# Side-chain replacements in a minibinder against the RBP protein of Aspergillus tanneri

The target was the RBP protein from Aspergillus tanneri.

Target sequence: MAELLHSSTIPTIPTIPAKIPALSEPTNVEGRYRWMLTPTERSRVALMLHCDVSEITLDSIVMRQDREACNGCGKYVGLDDFVYNAKRLGVHSPAFMIDVLRECGESNGNMRKTGQSHILECSECGSMYKKRYAYV

Starting binder sequence: MILYSSPKLRIEEDDEYFYIYFKKSRIYVEREALDEFLKEEGMSLEEFVEIFKNPGGLLIFILYLLPPGAKEERR

Folding the sequences together gives this model.
Amino acid sequence: MAELLHSSTIPTIPTIPAKIPALSEPTNVEGRYRWMLTPTERSRVALMLHCDVSEITLDSIVMRQDREACNGCGKYVGLDDFVYNAKRLGVHSPAFMIDVLRECGESNGNMRKTGQSHILECSECGSMYKKRYAYV
Amino acid sequence: MILYSSPKLRIEEDDEYFYIYFKKSRIYVEREALDEFLKEEGMSLEEFVEIFKNPGGLLIFILYLLPPGAKEERR
Repeated sequence: MAELLHSSTIPTIPTIPAKIPALSEPTNVEGRYRWMLTPTERSRVALMLHCDVSEITLDSIVMRQDREACNGCGKYVGLDDFVYNAKRLGVHSPAFMIDVLRECGESNGNMRKTGQSHILECSECGSMYKKRYAYV
Repeated sequence: MILYSSPKLRIEEDDEYFYIYFKKSRIYVEREALDEFLKEEGMSLEEFVEIFKNPGGLLIFILYLLPPGAKEERR
């Protein structure tokens, strides 16, 4: 284990970030990505829905795209951005969204070939993510 | 008329509305609005219902796959 202050090699400023979290992984189906939901995502969703984080039991979602970083602020797209955008739409109550998030389950076997895709506004800075996201 | 029923989800229609019942909520939309939406999306009603048979399909509602004018009632 290398100690930061005891390393005599200064050229390697700690750019090893709090490591790239395992934000997503490919699935058995080519072109599908499982987004592993982070504690930060869960907490932000719970805040947006005015509930306890323990009610956000979903572990992952399967998407047609890997996560991208926001061009405006660097935030990786997450479930919190989807909930933020859904709240702005104004159709669904927080309670309904909580019910859905609790019941969705982690697996999604329905591979819709002509599914819709969405452009998302970043919940941190308001910039639009570049990719369209389709849930599978 | 019942289009789909499971322990967690019921989907119904009548001459006026399409309904999705989930836990304490009902989502409903006028059939005319739904038909127009489906035509624009190039999707049949059967294909639309299939989305919701998958447990993850309800996330689509919070991801903007809603016909215009959809509404929610909650108990």

All structures and binding outcomes described here came from computation, and none from experiment.

## 1. Ile62→Met

The replacement Ile62→Met, in the binder's third helix, improved predicted binding over the starting design. Ile62 had rested against target Met97, whereas methionine also reached target Phe96, Val100 and Leu101. Its longer, flexible side chain probably fitted this hydrophobic surface more fully. The variant became the reference, the design on which replacements were built and judged until another outranked it.

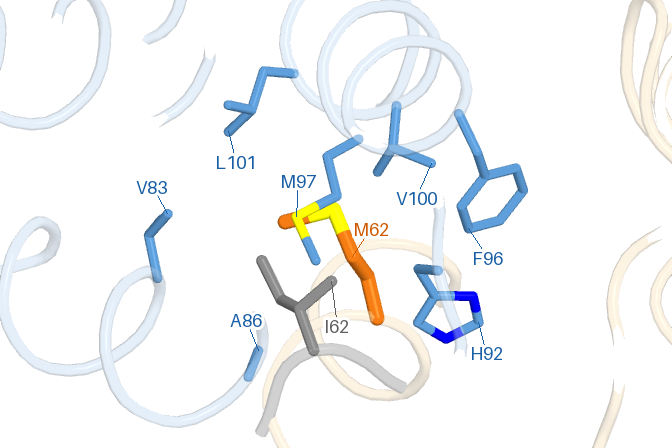
Binder Ile62→Met, with the old side chain in gray, the new one in orange, and target residues including Phe96, Met97, Val100 and Leu101 in blue. These views use one predicted model apiece and draw its polar contacts as dashes; the discussion ignores those that don't recur across predictions.

## 2. Asn54→Gln

Asn54→Gln, in a binder loop, left predicted binding unchanged. Both amides lay against target Met111, so the extra methylene brought no new partner. Asn54 was retained.

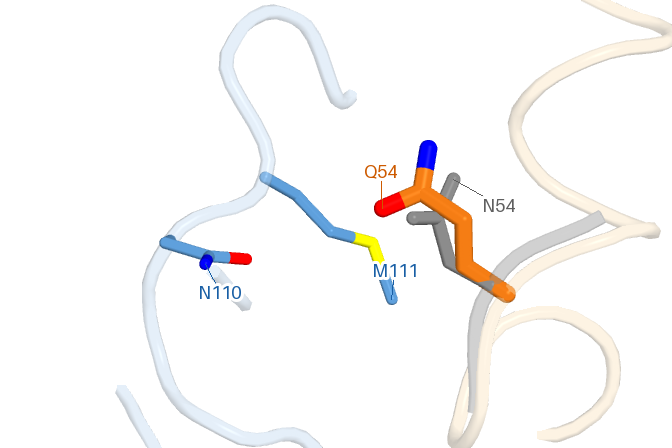
Binder Asn54→Gln beside target Asn110 and Met111.

## 3. Glu41→Lys, Leu59→Val, Ile60→Leu, Arg74→His

The variant combining Glu41→Lys, Leu59→Val, Ile60→Leu and Arg74→His ranked far worse and was discarded. Binder Lys41 lacked the glutamate's hydrogen bond to the backbone of target Gln116, and His74 lacked the arginine's salt bridge with target Asp99. In the binder's third helix, Leu60 lost hold of target Met111, Thr114 and Tyr135, although Val59 added target Val100 and Cys104. The binder also shifted on the target, and the penalty could not be assigned to any one replacement.

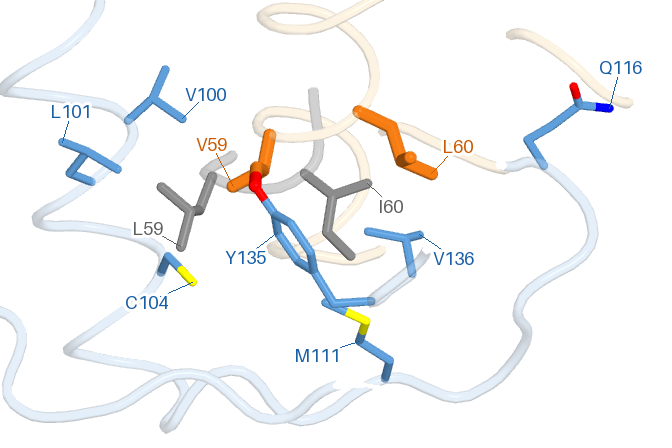
Binder Leu59→Val and Ile60→Leu near target Val100, Cys104, Met111 and Tyr135.

## 4. Glu41→Tyr, Gly42→Glu, Pro55→His, Leu63→Val

Together, Glu41→Tyr, Gly42→Glu, Pro55→His and Leu63→Val reduced predicted binding. Binder positions 41 and 42 lost their hydrogen bonds to target Gln116 and Lys113, respectively. The shorter Val63 still met target Phe82 but no longer Val83 or Tyr135. Binder His55 gained a hydrogen bond to the backbone of target Glu103, but the binder sat differently, and the losses apparently outweighed the gains. The reference was kept.

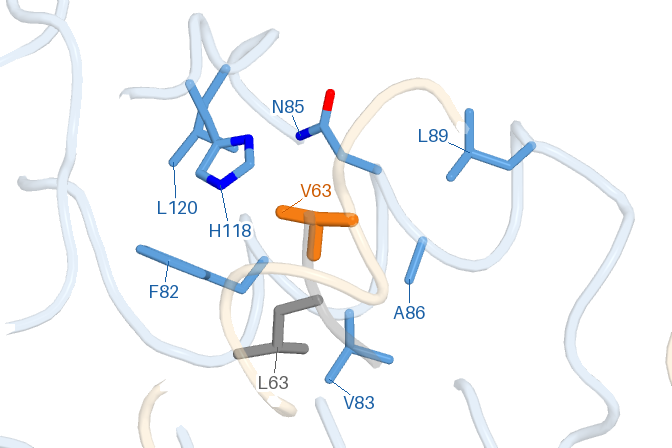
Binder Leu63→Val facing target Phe82, Val83 and Ala86.

## 5. Leu65→His

With Leu65→His, in the loop after its third helix, the binder came out behind in the prediction. Leucine had only grazed target Thr114 and Gly115, while histidine lay against target His118 and hydrogen-bonded to it. However, binder Gly56 and Tyr64 lost hydrogen bonds to the backbones of target Cys104 and Tyr135, respectively. The local gain may have cost a better fit elsewhere, and Leu65 stayed.

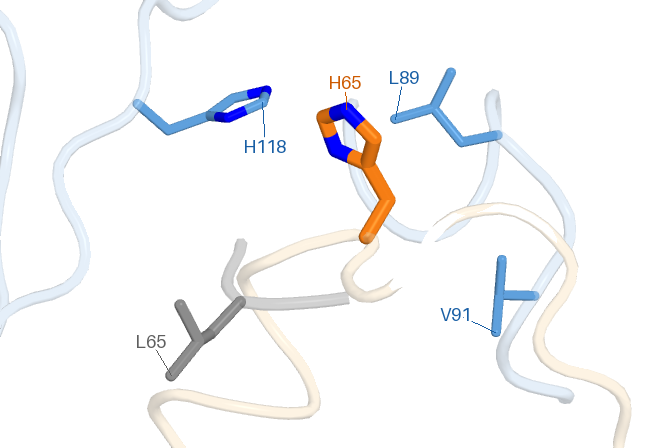
Binder Leu65→His near target Leu89, Val91 and His118, with the old binder superimposed on the new pose.

## 6. Ile51→Val, Ile60→Gln, Leu63→Val, Leu66→Thr

A variant carrying Ile51→Val, Ile60→Gln, Leu63→Val and Leu66→Thr ranked better and became the reference. Binder Thr66 preserved the loop's packing against target Leu89, Val91 and His92 and added a hydrogen bond to His92, as suits a side chain with both a methyl and a hydroxyl. Binder Val51 lost contact with target Thr114, Gln60 exchanged its former partners for target Val136, and Val63 kept only target Phe82.

The new hydrogen bond was a plausible contributor but was not tested alone. Leu63→Val had also appeared in variant 4, with the opposite result, showing how little a combination reveals about each member.

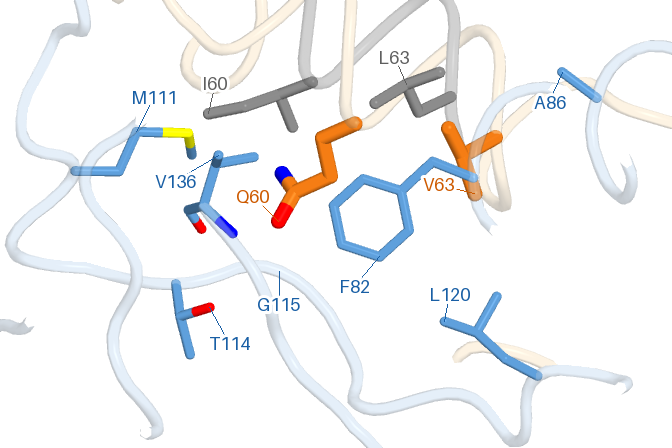
Binder Ile60→Gln and Leu63→Val with target Phe82, Met111, Thr114 and Val136.

## 7. Tyr64→Phe

Predicted binding improved with Tyr64→Phe, in the binder's third helix. Tyrosine had leaned on target His118 and formed a backbone hydrogen bond to it. Phenylalanine gave up that bond but settled among target Phe82, His118, Leu120 and Tyr133. Removing the hydroxyl probably let the ring enter this largely nonpolar pocket without burying a polar group. Binder Glu40 and Pro55 also gained backbone hydrogen bonds to target Gln116 and Gly105, respectively. This variant became the reference.

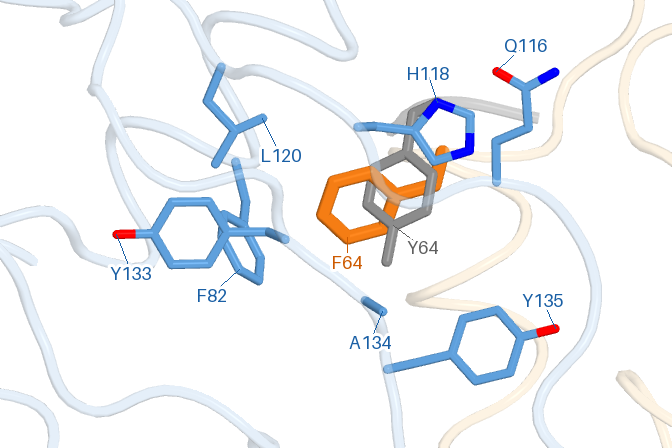
Binder Tyr64→Phe among target Phe82, His118, Leu120 and Tyr133.

## 8. Lys23→Asp, Val51→Met, Leu58→Thr, Phe64→Thr

The combination of Lys23→Asp, Val51→Met, Leu58→Thr and Phe64→Thr ranked worse and was not kept. Binder Thr64 scarcely reached the pocket that the ring had occupied. Binder Asp23 lost the salt bridge with target Glu103 and brought a negative charge close to target Asp99. At the other binder sites, Met51 left target Tyr135, while Thr58 still met target Val100. Both the vacated pocket and charge repulsion were plausible causes.

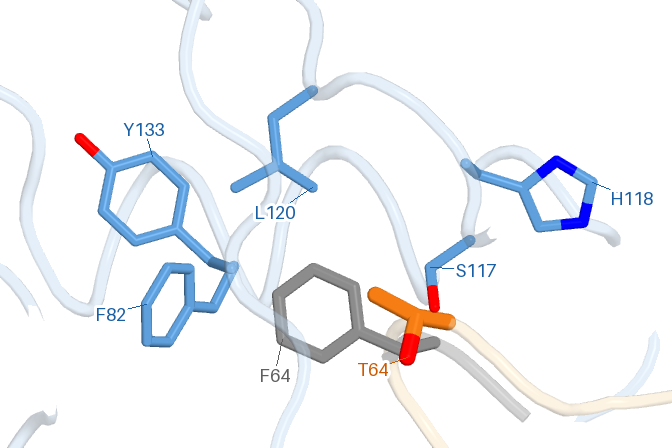
Binder Phe64→Thr with target Phe82, His118, Leu120 and Tyr133.

## 9. Arg74→Tyr

Arg74→Tyr, in the binder's last strand, ranked level with the reference and was not adopted. Tyrosine maintained contact with target Ala95 but could not form the salt bridge with target Asp99. That ion pair therefore seemed dispensable, and its loss alone was unlikely to explain variant 3.

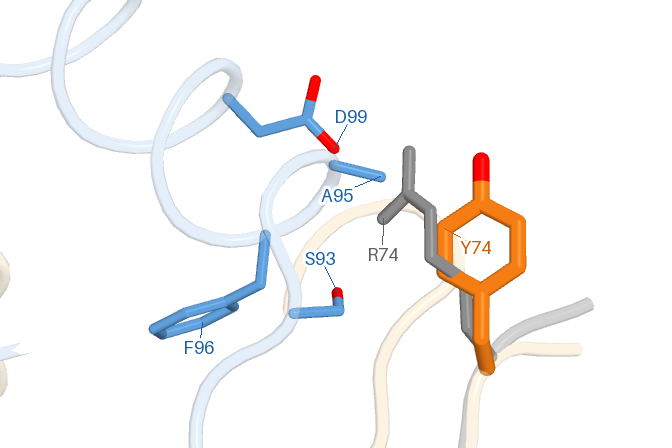
Binder Arg74→Tyr beside target Ala95 and Asp99.

## 10. Asn54→Gln

Repeated on the current reference, Asn54→Gln again made no appreciable difference to predicted binding. Binder Asn54 now hydrogen-bonded to target Ser107 and Asn108, whereas glutamine kept only the contact with target Met111. These loop hydrogen bonds apparently added little, perhaps because water could satisfy the same groups. Asn54 remained.

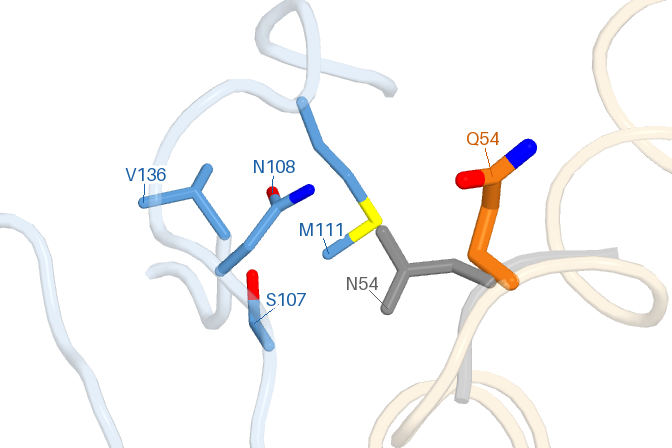
Binder Asn54→Gln near target Ser107, Asn108 and Met111.

## 11. Glu47→Trp, Pro55→Ser, Leu65→Ile, Ala70→Tyr

Glu47→Trp, Pro55→Ser, Leu65→Ile and Ala70→Tyr jointly put the binder far behind in the prediction. Its Trp47 lay against target Arg112 without the former salt bridge, and its Ile65 lost target Tyr135. Binder positions 55 and 56 both lost their backbone hydrogen bonds with target Gly105, possibly because proline had helped to shape the loop. A new hydrogen bond from binder Tyr70 to target His92 did not compensate. The individual effects were unresolved, and nothing was carried forward.

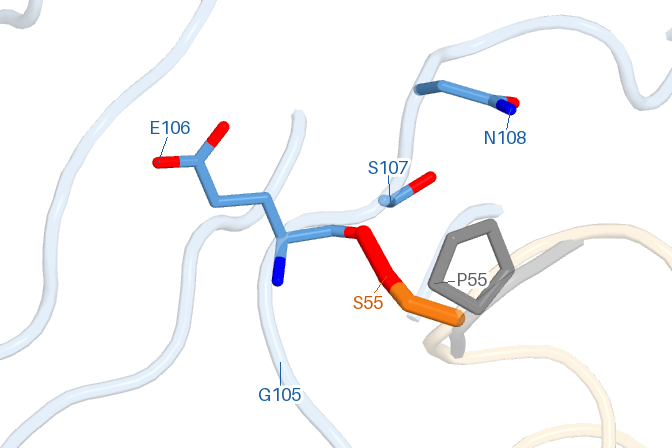
Binder Pro55→Ser alongside target Gly105, Glu106, Ser107 and Asn108.

## 12. Gln60→Phe

Predicted binding was unchanged by Gln60→Phe, in the binder's third helix. The ring kept the contact with target Tyr135 and extended to target Met63, while binder Met62 and Leu65 lost target Ala86 and Tyr135, respectively. Gains and losses may have cancelled, and the reference kept Gln60.

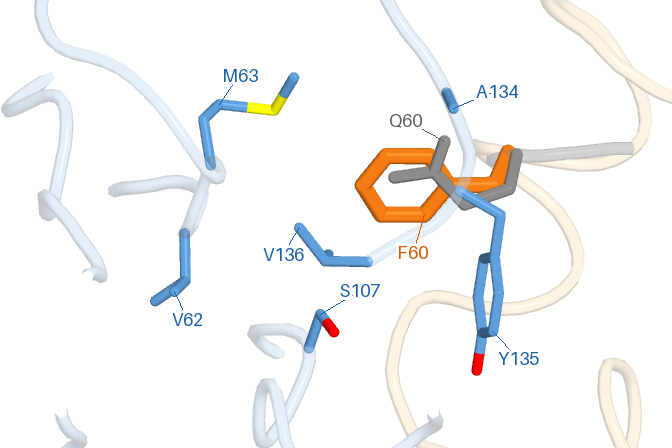
Binder Gln60→Phe near target Met63 and Tyr135.

## 13. Pro55→Ala, Met62→Leu, Phe64→Tyr, Thr66→Leu

Combining Pro55→Ala, Met62→Leu, Phe64→Tyr and Thr66→Leu greatly reduced predicted binding, so the reference stood. The binder's backbone pairing with target Gly105 disappeared, and its Leu62 held target Met97 and Val100 but not Ala86 or His92. Binder Tyr64 touched only target His118, and binder Leu66 only target Val91, without the hydrogen bond to target His92. Variant 7 suggested that restoring tyrosine caused part of the decline, but the other shares were unknown.

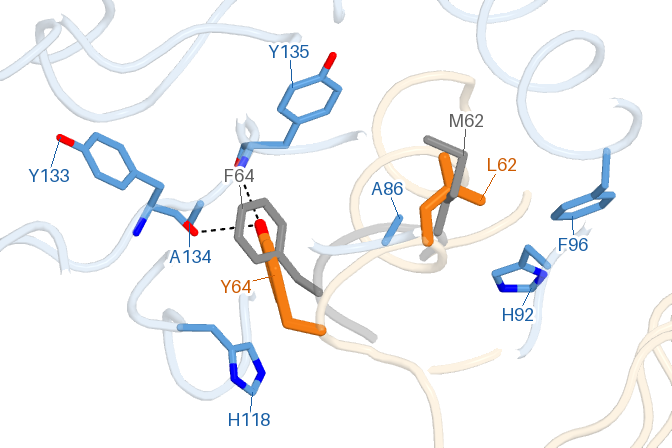
Binder Met62→Leu and Phe64→Tyr with target Ala86, His92, His118 and Tyr133.

## 14. Glu41→Gln

The Glu41→Gln variant, altered in the binder's first helix, ranked about the same as the reference. Glutamine preserved the hydrogen bond to the backbone of target Gln116 but not the one to target His118. A negative charge thus appeared unnecessary here, although Glu41 was retained.

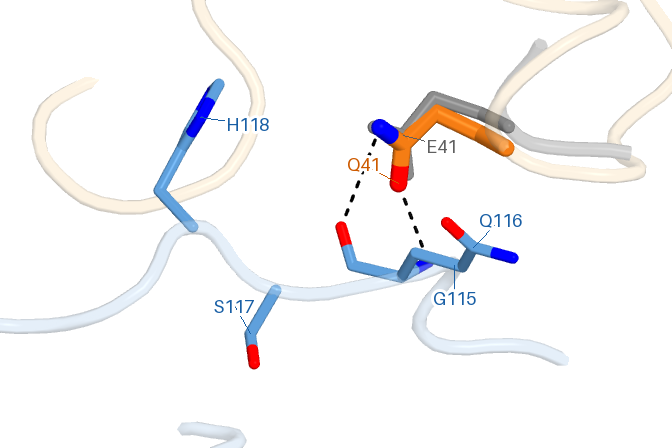
Binder Glu41→Gln beside target Gln116 and His118.

## 15. Lys23→Met

Lys23→Met, in a binder loop, came out even in the prediction and was not kept. Methionine lay along target Asp99 and Glu103 as lysine had, without the salt bridge to Glu103. If Asp23 had been harmful in variant 8, its negative charge or shorter reach was therefore a likelier reason than the missing bridge.

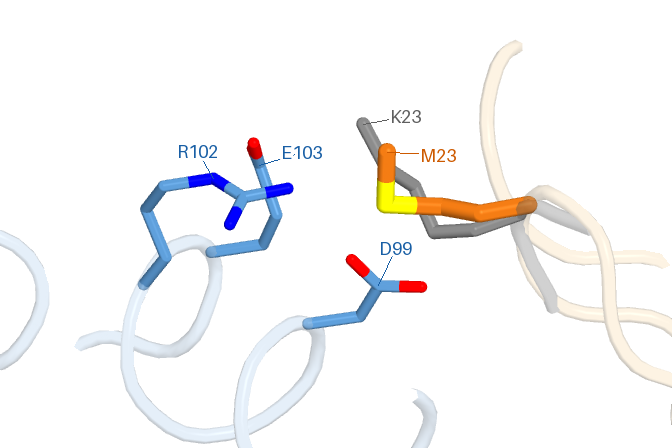
Binder Lys23→Met with target Asp99, Arg102 and Glu103.

## 16. Gln60→Ile

Restoring the starting residue through Gln60→Ile left predicted binding where it was. Either side chain rested on target Tyr135, and Gln60 stayed. With glutamine, phenylalanine and isoleucine ranking alike, this binder position seemed permissive and an unlikely source of the gain in variant 6.

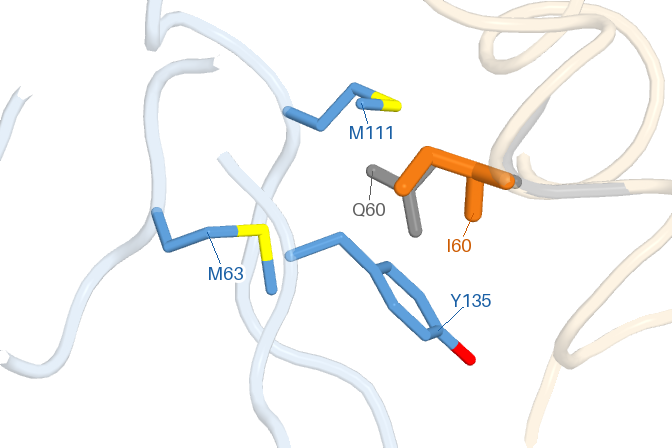
Binder Gln60→Ile near target Met63, Met111 and Tyr135.

## 17. Lys8→Asn

The binder loop replacement Lys8→Asn ranked neither better nor worse. A hydrogen bond to target Glu103 took the place of a salt bridge with the same residue, suggesting that a neutral polar partner sufficed. The reference kept Lys8.

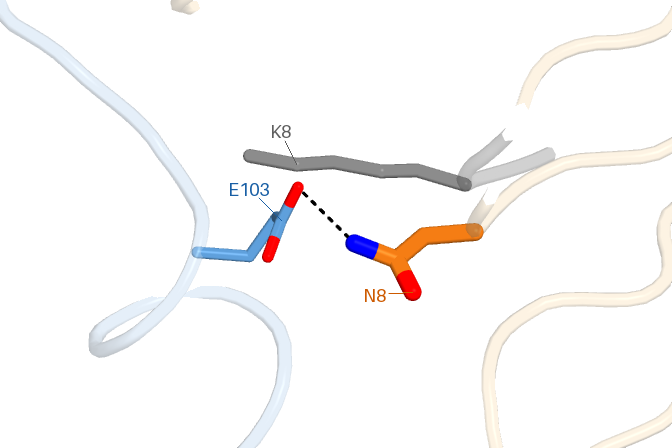
Binder Lys8→Asn opposite target Glu103.

## 18. Phe61→Tyr

With Phe61→Tyr, in the binder's third helix, predicted binding held steady. Tyrosine stayed against target His92, added a hydrogen bond to it and reached target Phe96. Neighboring binder Met62 lost target Ala86 and His92, which may have offset those gains. The replacement was not adopted.

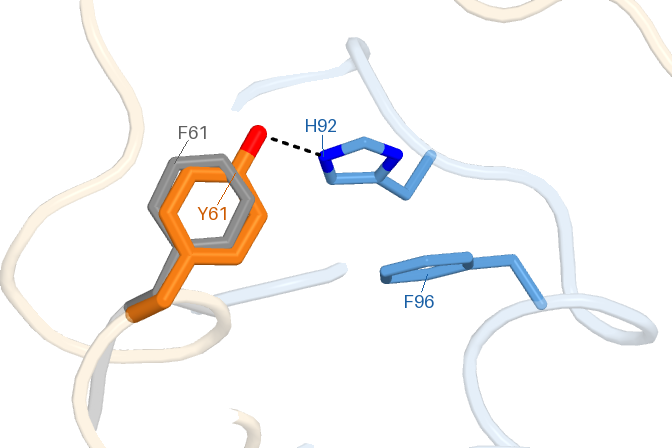
Binder Phe61→Tyr beside target His92 and Phe96.

## 19. Ile27→Met, Met62→Ala, Phe64→Asn, Lys71→Tyr

The variant with Ile27→Met, Met62→Ala, Phe64→Asn and Lys71→Tyr ranked worse and was dropped. On the binder's strands little changed: Met27 still met target Phe96, and Tyr71 remained at the edge of target Val91. In its third helix, Ala62 lost target Ala86 and Val100, and Asn64 kept only target His118. Backbone pairing with target Gly105 also vanished. Reduced hydrophobic packing was a likely cause, although no replacement was isolated.

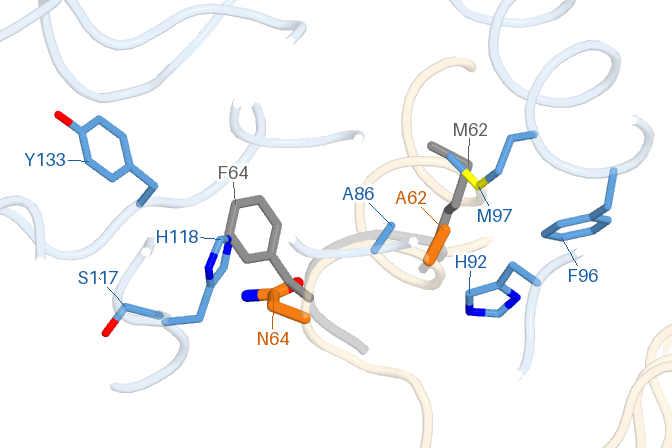
Binder Met62→Ala and Phe64→Asn with target Ala86, His92, Met97, His118 and Tyr133.

## Final design and the target's predicted preferences

The best design was variant 7, which ranked far better than the start and had a confidently predicted interface. It carried Ile51→Val, Ile60→Gln, Ile62→Met, Leu63→Val, Tyr64→Phe and Leu66→Thr.

Final binder sequence: MILYSSPKLRIEEDDEYFYIYFKKSRIYVEREALDEFLKEEGMSLEEFVEVFKNPGGLLQFMVFLTPPGAKEERR

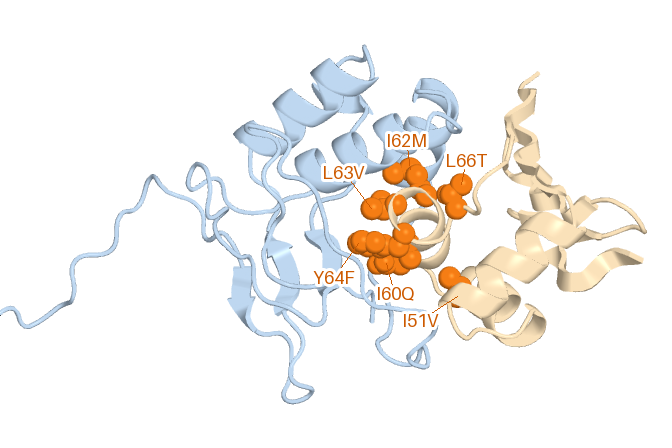
The final complex, with the target in pale blue, the binder in pale orange and side chains that differ from the start as orange spheres.

The predictions favored an interface centered on the binder's third helix. The clearest preferences, each shown by a single replacement, were for flexible, nonpolar methionine at position 62, against target Met97 and Val100, and for phenylalanine at 64, among target Phe82, His118, Leu120 and Tyr133. Combined replacements gave weaker support to threonine at binder position 66, hydrogen-bonded to target His92, and to proline at 55, where the backbone paired with target Gly105.

Other binder positions were more tolerant. The salt bridges at 8, 23 and 74 could each be given up singly, 41 and 54 accepted glutamine, 61 accepted tyrosine, and 60 took polar or nonpolar side chains. The predictions argued against small or polar residues at 64, histidine at 65 and, less certainly, a shortened side chain at 62 or an acidic one at 23, near target Asp99 and Glu103. An added hydrogen bond did not reliably improve predicted binding, and the clearest gains came with fuller packing against the target's hydrophobic surfaces.